# Designing a minibinder for a plasmid stabilization protein

The surface covered by the binder is a mostly helical face of a plasmid stabilization protein from Thermodesulfobacteriota, with a neighboring strand. Lysines lie among its hydrophobic side chains, and the 90-residue starting binder meets it through helices 3 and 4.

Target sequence: MVFQIIYTERAKKDLDELKADKSKKKILKAIIKSIKFLAQNPKHPSLKTHQYYSIAPVYPGQRVWEAYAQDKTPAAYRVFWCYGPKKNQITIISITPHP

Starting binder: GSISKKEIVEELIEAAIGGGIDKSTFRSRIRKALESFEDTEDVYDFYDLFDALIDEKERDTSDEKVKEILGEIMDIFMDEFAEVMEERAQ

Predicted starting complex, target first:
Amino acid sequence: MVFQIIYTERAKKDLDELKADKSKKKILKAIIKSIKFLAQNPKHPSLKTHQYYSIAPVYPGQRVWEAYAQDKTPAAYRVFWCYGPKKNQITIISITPHP
Amino acid sequence: GSISKKEIVEELIEAAIGGGIDKSTFRSRIRKALESFEDTEDVYDFYDLFDALIDEKERDTSDEKVKEILGEIMDIFMDEFAEVMEERAQ
């Protein structure tokens, strides 16, 4: 069983920007792979999932989590996500370079 | 009777390497395969098989033209996979 992925409008824009930038094809591949891993098993150790406190929750009672893109490049991107809104869903909030 | 995910992946990659299909045809066939799976889990398994076989062939070849083709079809695959993921999202 896999979680259904939901993208916020912010996450869709972040993904579109990555798709448009030819220099970021490896980063995009890593991000897509990480989102796939989130859908299959959000507890997968390679995601290095951490609770992230600086982003306001999207849904009541849901914490924001940070997952790392699975790429050994120095400019690692972060995938911010939460569970919900339904029990079988994960929402991708934003996809940004490491701050 | 039906052809397995692995056999589909193998046939498409070999056809691309051998020049039997062009990039436009490869893109169309990858998209049709990705859309053919009812369960999202099968879509993700197809990705895993494709990624693994590309990696294997990149390690196994010394031909720079083949390496270039493998990179190109991986890029096409990722474009189509990302679109199918978005379509399956709510």

All structures and outcomes here are computed, and none is measured. Each round alters the binder and is compared with the reference, the best design up to that point.

## Round 1

What does leucine in place of Asp75 do?

Result: Predicted binding is weaker, and the starting design remains the reference. Asp75, on helix 4, rests against the target's Lys25, while the variant has no reliable pose. A negative charge may suit this lysine better than a hydrocarbon does.

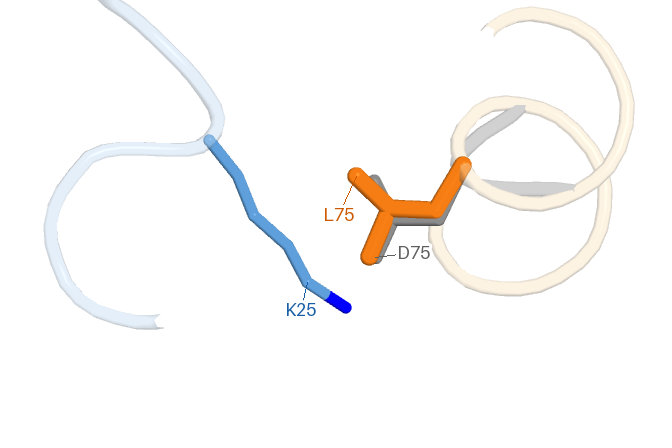
Leucine in place of Asp75, overlaid on the earlier pose near Lys25, with the old side chain gray, the new one orange and target residues blue. Each close-up shows one of several predicted models, with close polar atoms joined by dashes; the text counts only contacts that most of the models share.

## Round 2

How does the binder fare with leucine in place of Met85?

Result: Computed binding goes down, so methionine stays. Met85 lies on helix 4 against the target's Ile35, and the variant cannot be placed with confidence. Both side chains are hydrophobic, so methionine's reach and flexibility may be what matters.

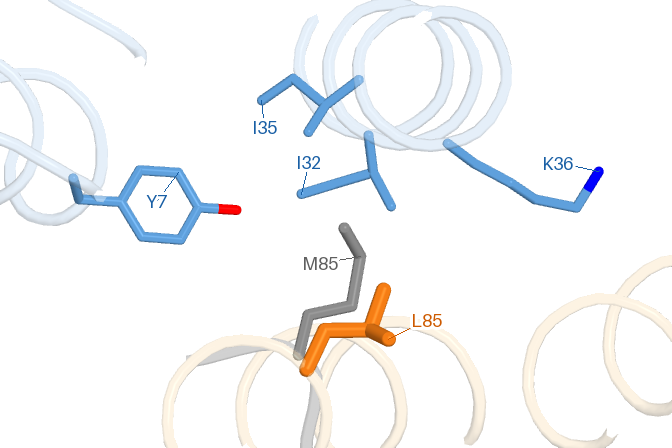
Leucine in place of Met85, overlaid on the earlier pose near target Tyr7, Ile32 and Ile35.

## Round 3

What follows from leucine in place of Glu41, lysine in place of Tyr47, proline in place of Ala82 and asparagine in place of Glu83?

Result: The set is disfavored by the calculation and is dropped. In the reference, Glu41 touches target Val2, Tyr47 leans on target Lys36, Ala82 grazes target Lys19 and Ile32, and Glu83 forms a salt bridge with that Lys19. The variant's pose is uncertain. A lysine facing lysines, a proline within helix 4 and a lost charge pair are all plausible causes.

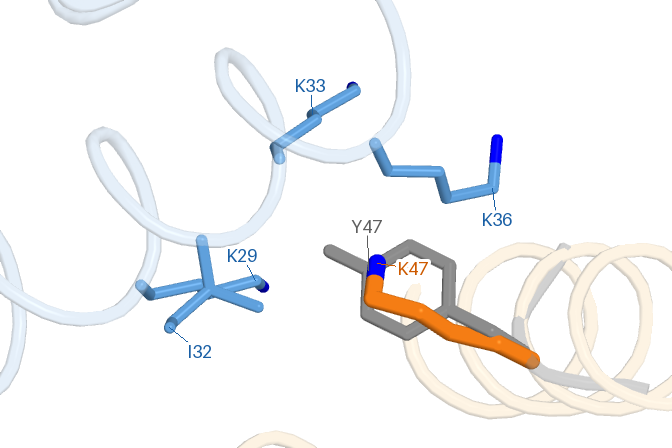
Lysine in place of Tyr47, overlaid on the earlier pose near target Lys29, Lys33 and Lys36.

## Round 4

What happens with leucine in place of Phe81 and methionine in place of Glu86?

Result: Predicted binding is much stronger, and this design becomes the reference. Both positions are on helix 4. Leu81 keeps the contact with target Ile32, which the binder's Met85 now also reaches.

Glu86 touches target Tyr7 and pairs with Lys19, but also sits near the like-charged Asp16. Met86 gives up the salt bridge, escapes the repulsion and nestles against target Tyr7 and Leu15. This spot may prefer a nonpolar side chain, though the two replacements cannot be credited separately.

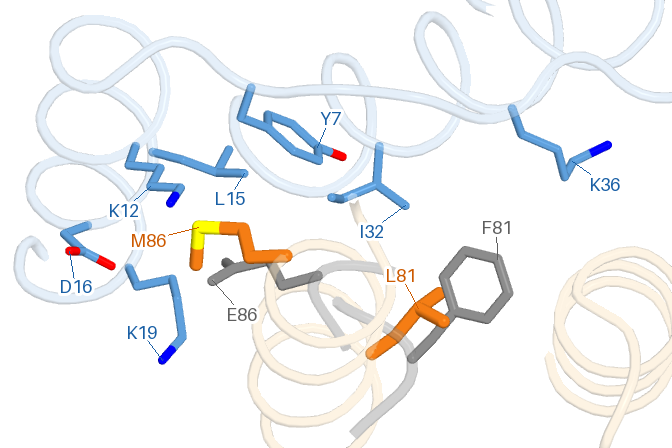
Methionine in place of Glu86 and leucine in place of Phe81, with target Tyr7, Leu15, Asp16, Lys19 and Ile32.

## Round 5

What is the effect of isoleucine in place of Met78?

Result: The modelled interaction gets much stronger, and Ile78 is carried forward. Met78, on helix 4, contacts target Lys29 and Ile32. Isoleucine keeps these and adds Leu28. Its compact, branched shape probably fits this hydrophobic patch more snugly, and here the gain belongs to a single replacement.

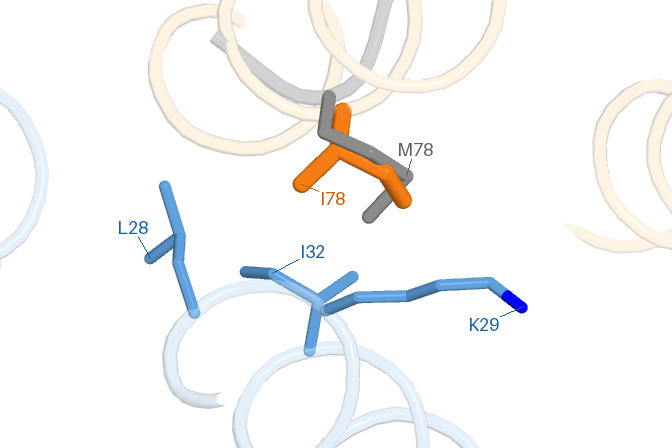
Isoleucine in place of Met78, with target Leu28, Lys29 and Ile32.

## Round 6

What comes of leucine in place of Phe46, glutamate in place of Asp48, and serine in place of both Asp75 and Asp79?

Result: Computed binding goes down sharply, and the reference stands. Phe46 has no lasting contact with the target, whereas Asp48 pairs with target Lys36. Asp75 touches target Lys25, and Asp79 forms a salt bridge to it as well as a backbone hydrogen bond to target Lys19. No dependable pose emerges for the variant. Stripping the negative charge from beside Lys25 is a possible cause.

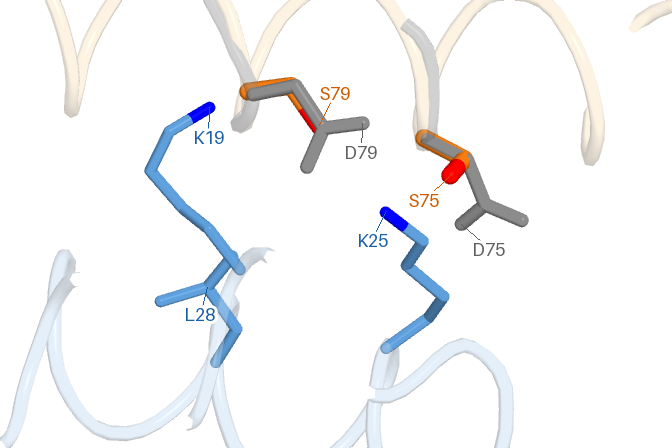
Serine in place of Asp75 and Asp79, overlaid on the earlier pose near target Lys19 and Lys25.

## Round 7

How does the design respond to phenylalanine in place of Tyr44 and isoleucine in place of Ala82?

Result: The predicted effect is negative, and the pair is set aside. On helix 3, Tyr44 covers target Lys36 and Ala39, while Phe44 covers Ile32 and Lys36. Ile82 extends alanine's contacts with target Lys19 and Ile32 to include Leu15 and Leu28.

The binder's other residues rearrange: Tyr47 moves from target Lys36 to Ile32, Met85 loses Ile32, and the salt bridge to Lys25 passes from Asp79 to Asp75. These shifts may offset the added packing, but the contacts give no clear explanation.

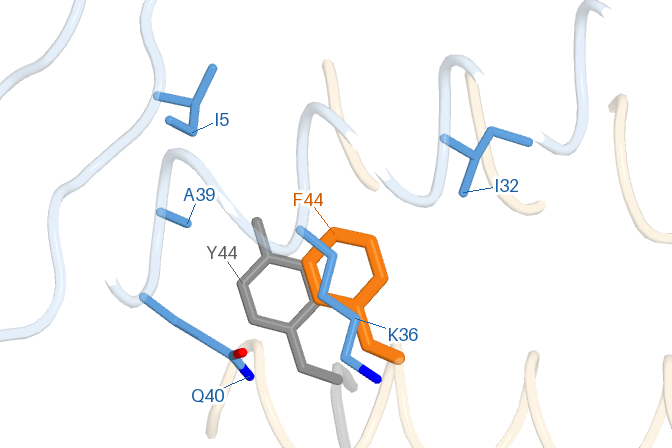
Phenylalanine in place of Tyr44, with target Ile32, Lys36 and Ala39.

## Round 8

What happens with phenylalanine in place of both Tyr44 and Tyr47, aspartate in place of Glu83 and isoleucine in place of Met86?

Result: Computed binding goes up, making this the new reference. Phe44 retains target Lys36 and Ala39 and adds Gln40. Phe47 leaves target Lys36 for Lys29, Ile32 and Lys33, where its ring can lie along the lysines' hydrocarbon stems. The binder's Asp51 gains a salt bridge to that Lys33.

In the outgoing reference Glu83 lies near target Asp16, whereas the shorter Asp83 pairs with Lys19. Ile86 keeps target Leu15 and trades Tyr7 for Lys12, and Ala82 loses target Ile32. Better packing and charge pairing may both contribute.

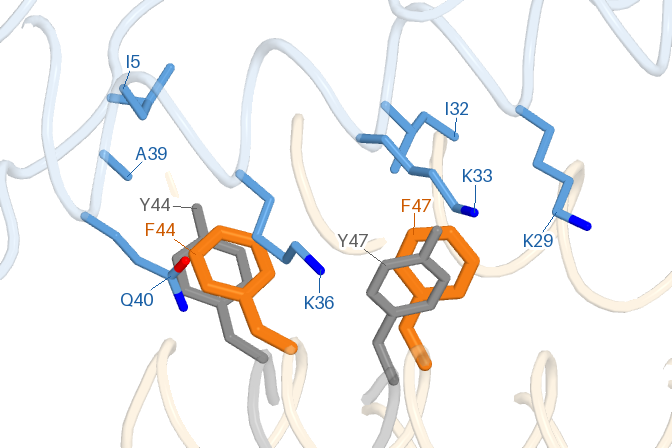
Phenylalanine in place of Tyr44 and Tyr47, with target Lys29, Ile32, Lys33, Lys36, Ala39 and Gln40.

## Round 9

What about leucine in place of both Phe44 and Asp48, glutamate in place of Asp75 and valine in place of Leu81?

Result: Predicted binding is far weaker, and none of these is kept. Leu44 holds target Lys36 but loses Ala39 and Gln40. Leu48 touches target Lys33 and Lys36 without the salt bridge, which the binder's Asp45 takes over. Glu75 and Val81 preserve their contacts with target Lys25 and Ile32, respectively. Reduced coverage by helix 3 could be part of the cost.

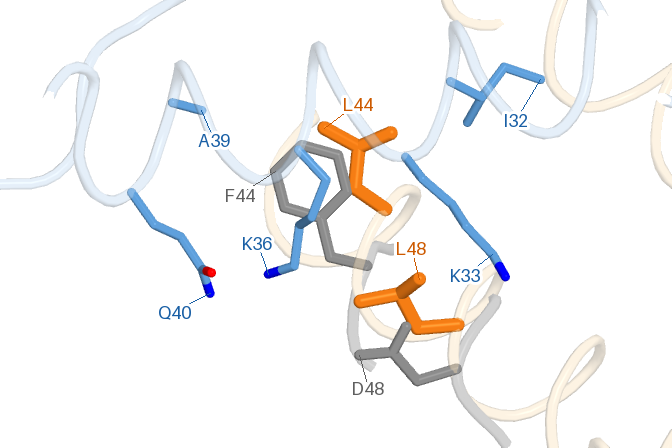
Leucine in place of Phe44 and Asp48, with target Lys33, Lys36, Ala39 and Gln40.

## Round 10

What is the outcome of tyrosine in place of both Phe44 and Ile86, glutamate in place of Asp48 and tryptophan in place of Asp83?

Result: The calculation strongly disfavors this set, so the reference holds. With no trustworthy pose, new contacts cannot be described. Tryptophan cannot reproduce the salt bridge from Asp83 to target Lys19, and tyrosine may be too bulky where Ile86 meets target Lys12 and Leu15. The helix 3 replacements, both beside target Lys36, are chemically milder.

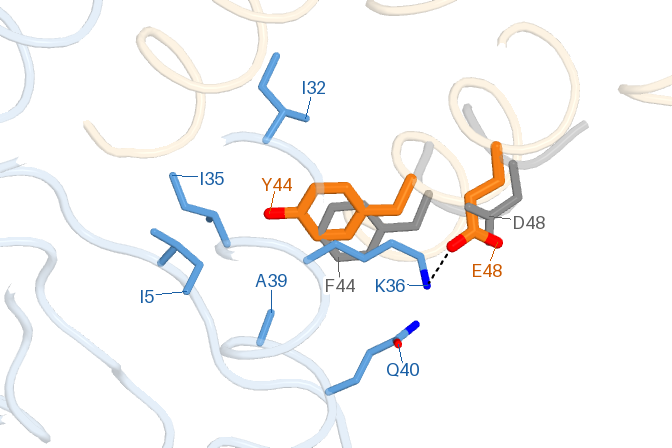
Tyrosine in place of Phe44 and glutamate in place of Asp48, with target Lys36, Ala39 and Gln40.

## Round 11

What do leucine in place of Thr40 and glutamate in place of Asp48 do?

Result: Computed binding is about the same, and the reference is retained. Thr40 has no stable contact, and Leu40 only brushes target Phe3 and Ile5. Glu48 keeps the salt bridge to target Lys36 and also lies against it, while Phe44 loses target Gln40. Either acid seems acceptable at position 48, suggesting that other replacements drive the losses in rounds 6 and 10.

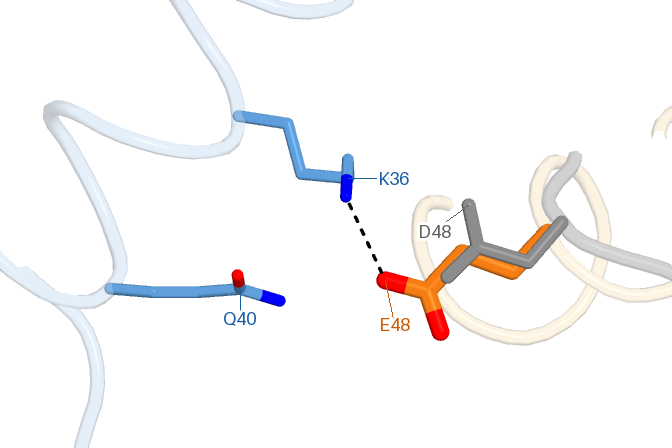
Glutamate in place of Asp48, with target Lys36 and Gln40.

## Round 12

How do isoleucine in place of Ala82 and serine in place of Ala89 fare?

Result: The predicted effect is neutral, so both alanines stay. Ala82 touches target Lys19, and Ile82 adds Leu15, Leu28 and Ile32. Ser89, like alanine, rests on target Tyr7, while Phe44 exchanges target Gln40 for Ile35. As in round 7, broader contact at position 82 comes with no net predicted gain.

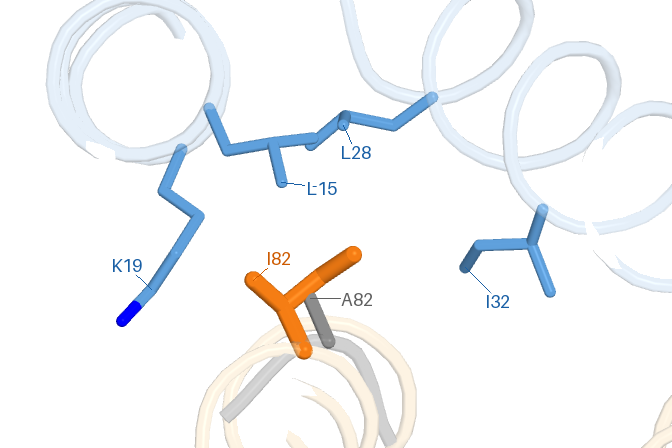
Isoleucine in place of Ala82, with target Leu15, Lys19, Leu28 and Ile32.

## Round 13

What does alanine in place of Ile3 do?

Result: The modelled interaction is essentially unchanged, as is the reference. Neither side chain at this loop position makes lasting contact with the target. Phe44 again loses target Gln40, which suggests that this contact matters little.

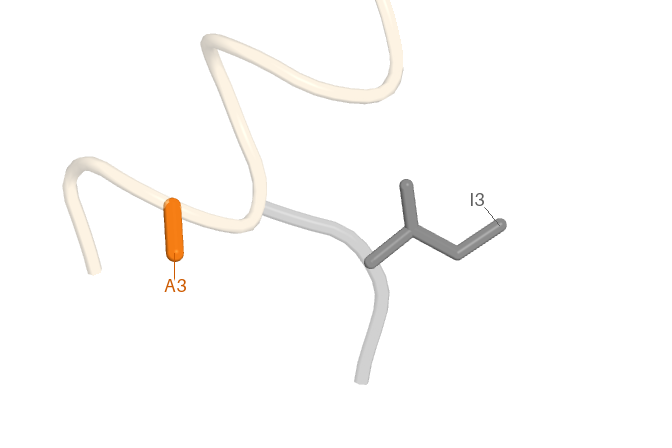
Alanine in place of Ile3, with the old binder overlaid on the new pose and no target residue near enough to draw.

## Round 14

What follows from isoleucine in place of both Glu41 and Met74, glutamate in place of Asp79 and glutamine in place of Met85?

Result: Computed binding goes down steeply, and the set is discarded. Ile41 only skims target Gln40, to which Glu41 makes a hydrogen bond. Ile74 loses target Lys29, as does the binder's Phe47. Gln85 leaves target Ile32 and Ile35 for Tyr7. Glu79 keeps the salt bridge to target Lys25, but Asp83 ends up near target Asp16. The lost methionine packing is a likely contributor.

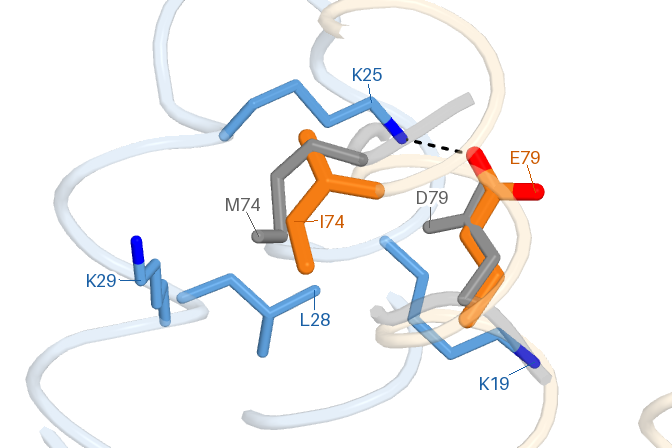
Glutamate in place of Asp79 and isoleucine in place of Met74, with target Lys25 and Lys29.

## Round 15

What happens with tyrosine in place of both Asp48 and Met74?

Result: The modelled interaction gets much weaker, leaving the reference as it is. Tyr48 forfeits the salt bridge to target Lys36 and finds no steady partner. Tyr74 keeps contact with target Lys29 and adds a hydrogen bond to it, but Phe47 loses that lysine and Ala82 loses target Lys19. The new bond apparently cannot make up for these losses.

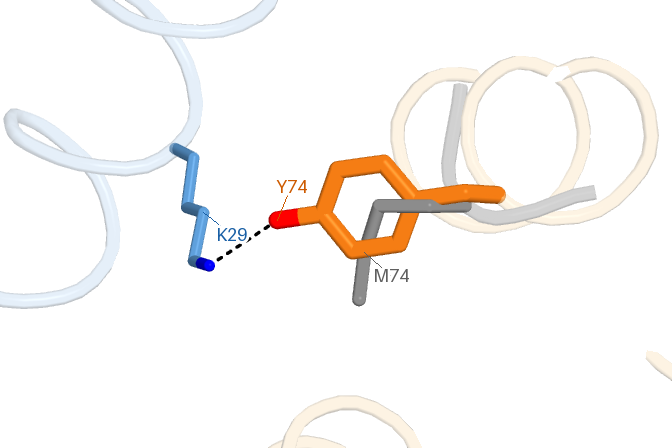
Tyrosine in place of Met74, with target Lys29.

## Round 16

What is the effect of tryptophan in place of both Ile78 and Ala89?

Result: The predicted effect is strongly negative, and neither is kept. Ile78 fits against target Leu28, Lys29 and Ile32, and Ala89 against target Tyr7. The variant yields no convincing pose, perhaps because one or both large rings cannot fit these close contacts.

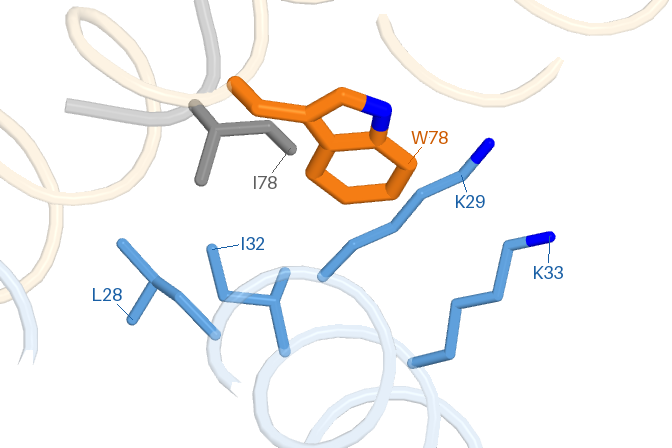
Tryptophan in place of Ile78, overlaid on the earlier pose near target Leu28, Lys29 and Ile32.

## The final design

The best design is that of round 8, which also builds on rounds 4 and 5. It differs from the start at Phe44, Phe47, Ile78, Leu81, Asp83 and Ile86. Its predicted binding is far stronger than the start's, and its interface is modelled with confidence.

Final binder: GSISKKEIVEELIEAAIGGGIDKSTFRSRIRKALESFEDTEDVFDFFDLFDALIDEKERDTSDEKVKEILGEIMDIFIDELADVMIERAQ

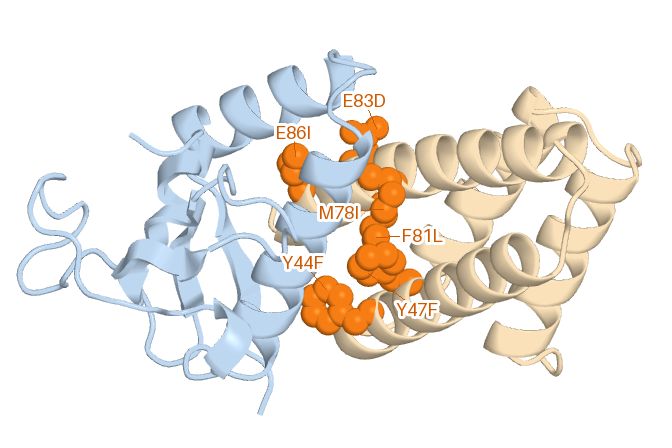
The final complex, with the target pale blue, the binder pale orange and side chains that differ from the start as orange spheres.

## What this target wants

The predictions favor medium-sized hydrophobic side chains on binder helix 4, facing target Leu15, Leu28, Ile32 and Ile35. Ile78 and Met85 are supported by single replacements, and Leu81 and Ile86 by combined ones. On helix 3, the favored design lays Phe44 and Phe47 along the target helix from Lys29 to Gln40.

Around this core, the predictions favor acids facing the target's lysines: binder position 48 for Lys36, Asp51 for Lys29 and Lys33, Asp75 and Asp79 for Lys25, and Asp83 for Lys19.

They disfavor designs that remove those acids, replace Met74 or Met85, or put large rings on the contact face of helix 4, although most of that evidence comes from grouped replacements. An acid close to target Asp16 also appears worth avoiding.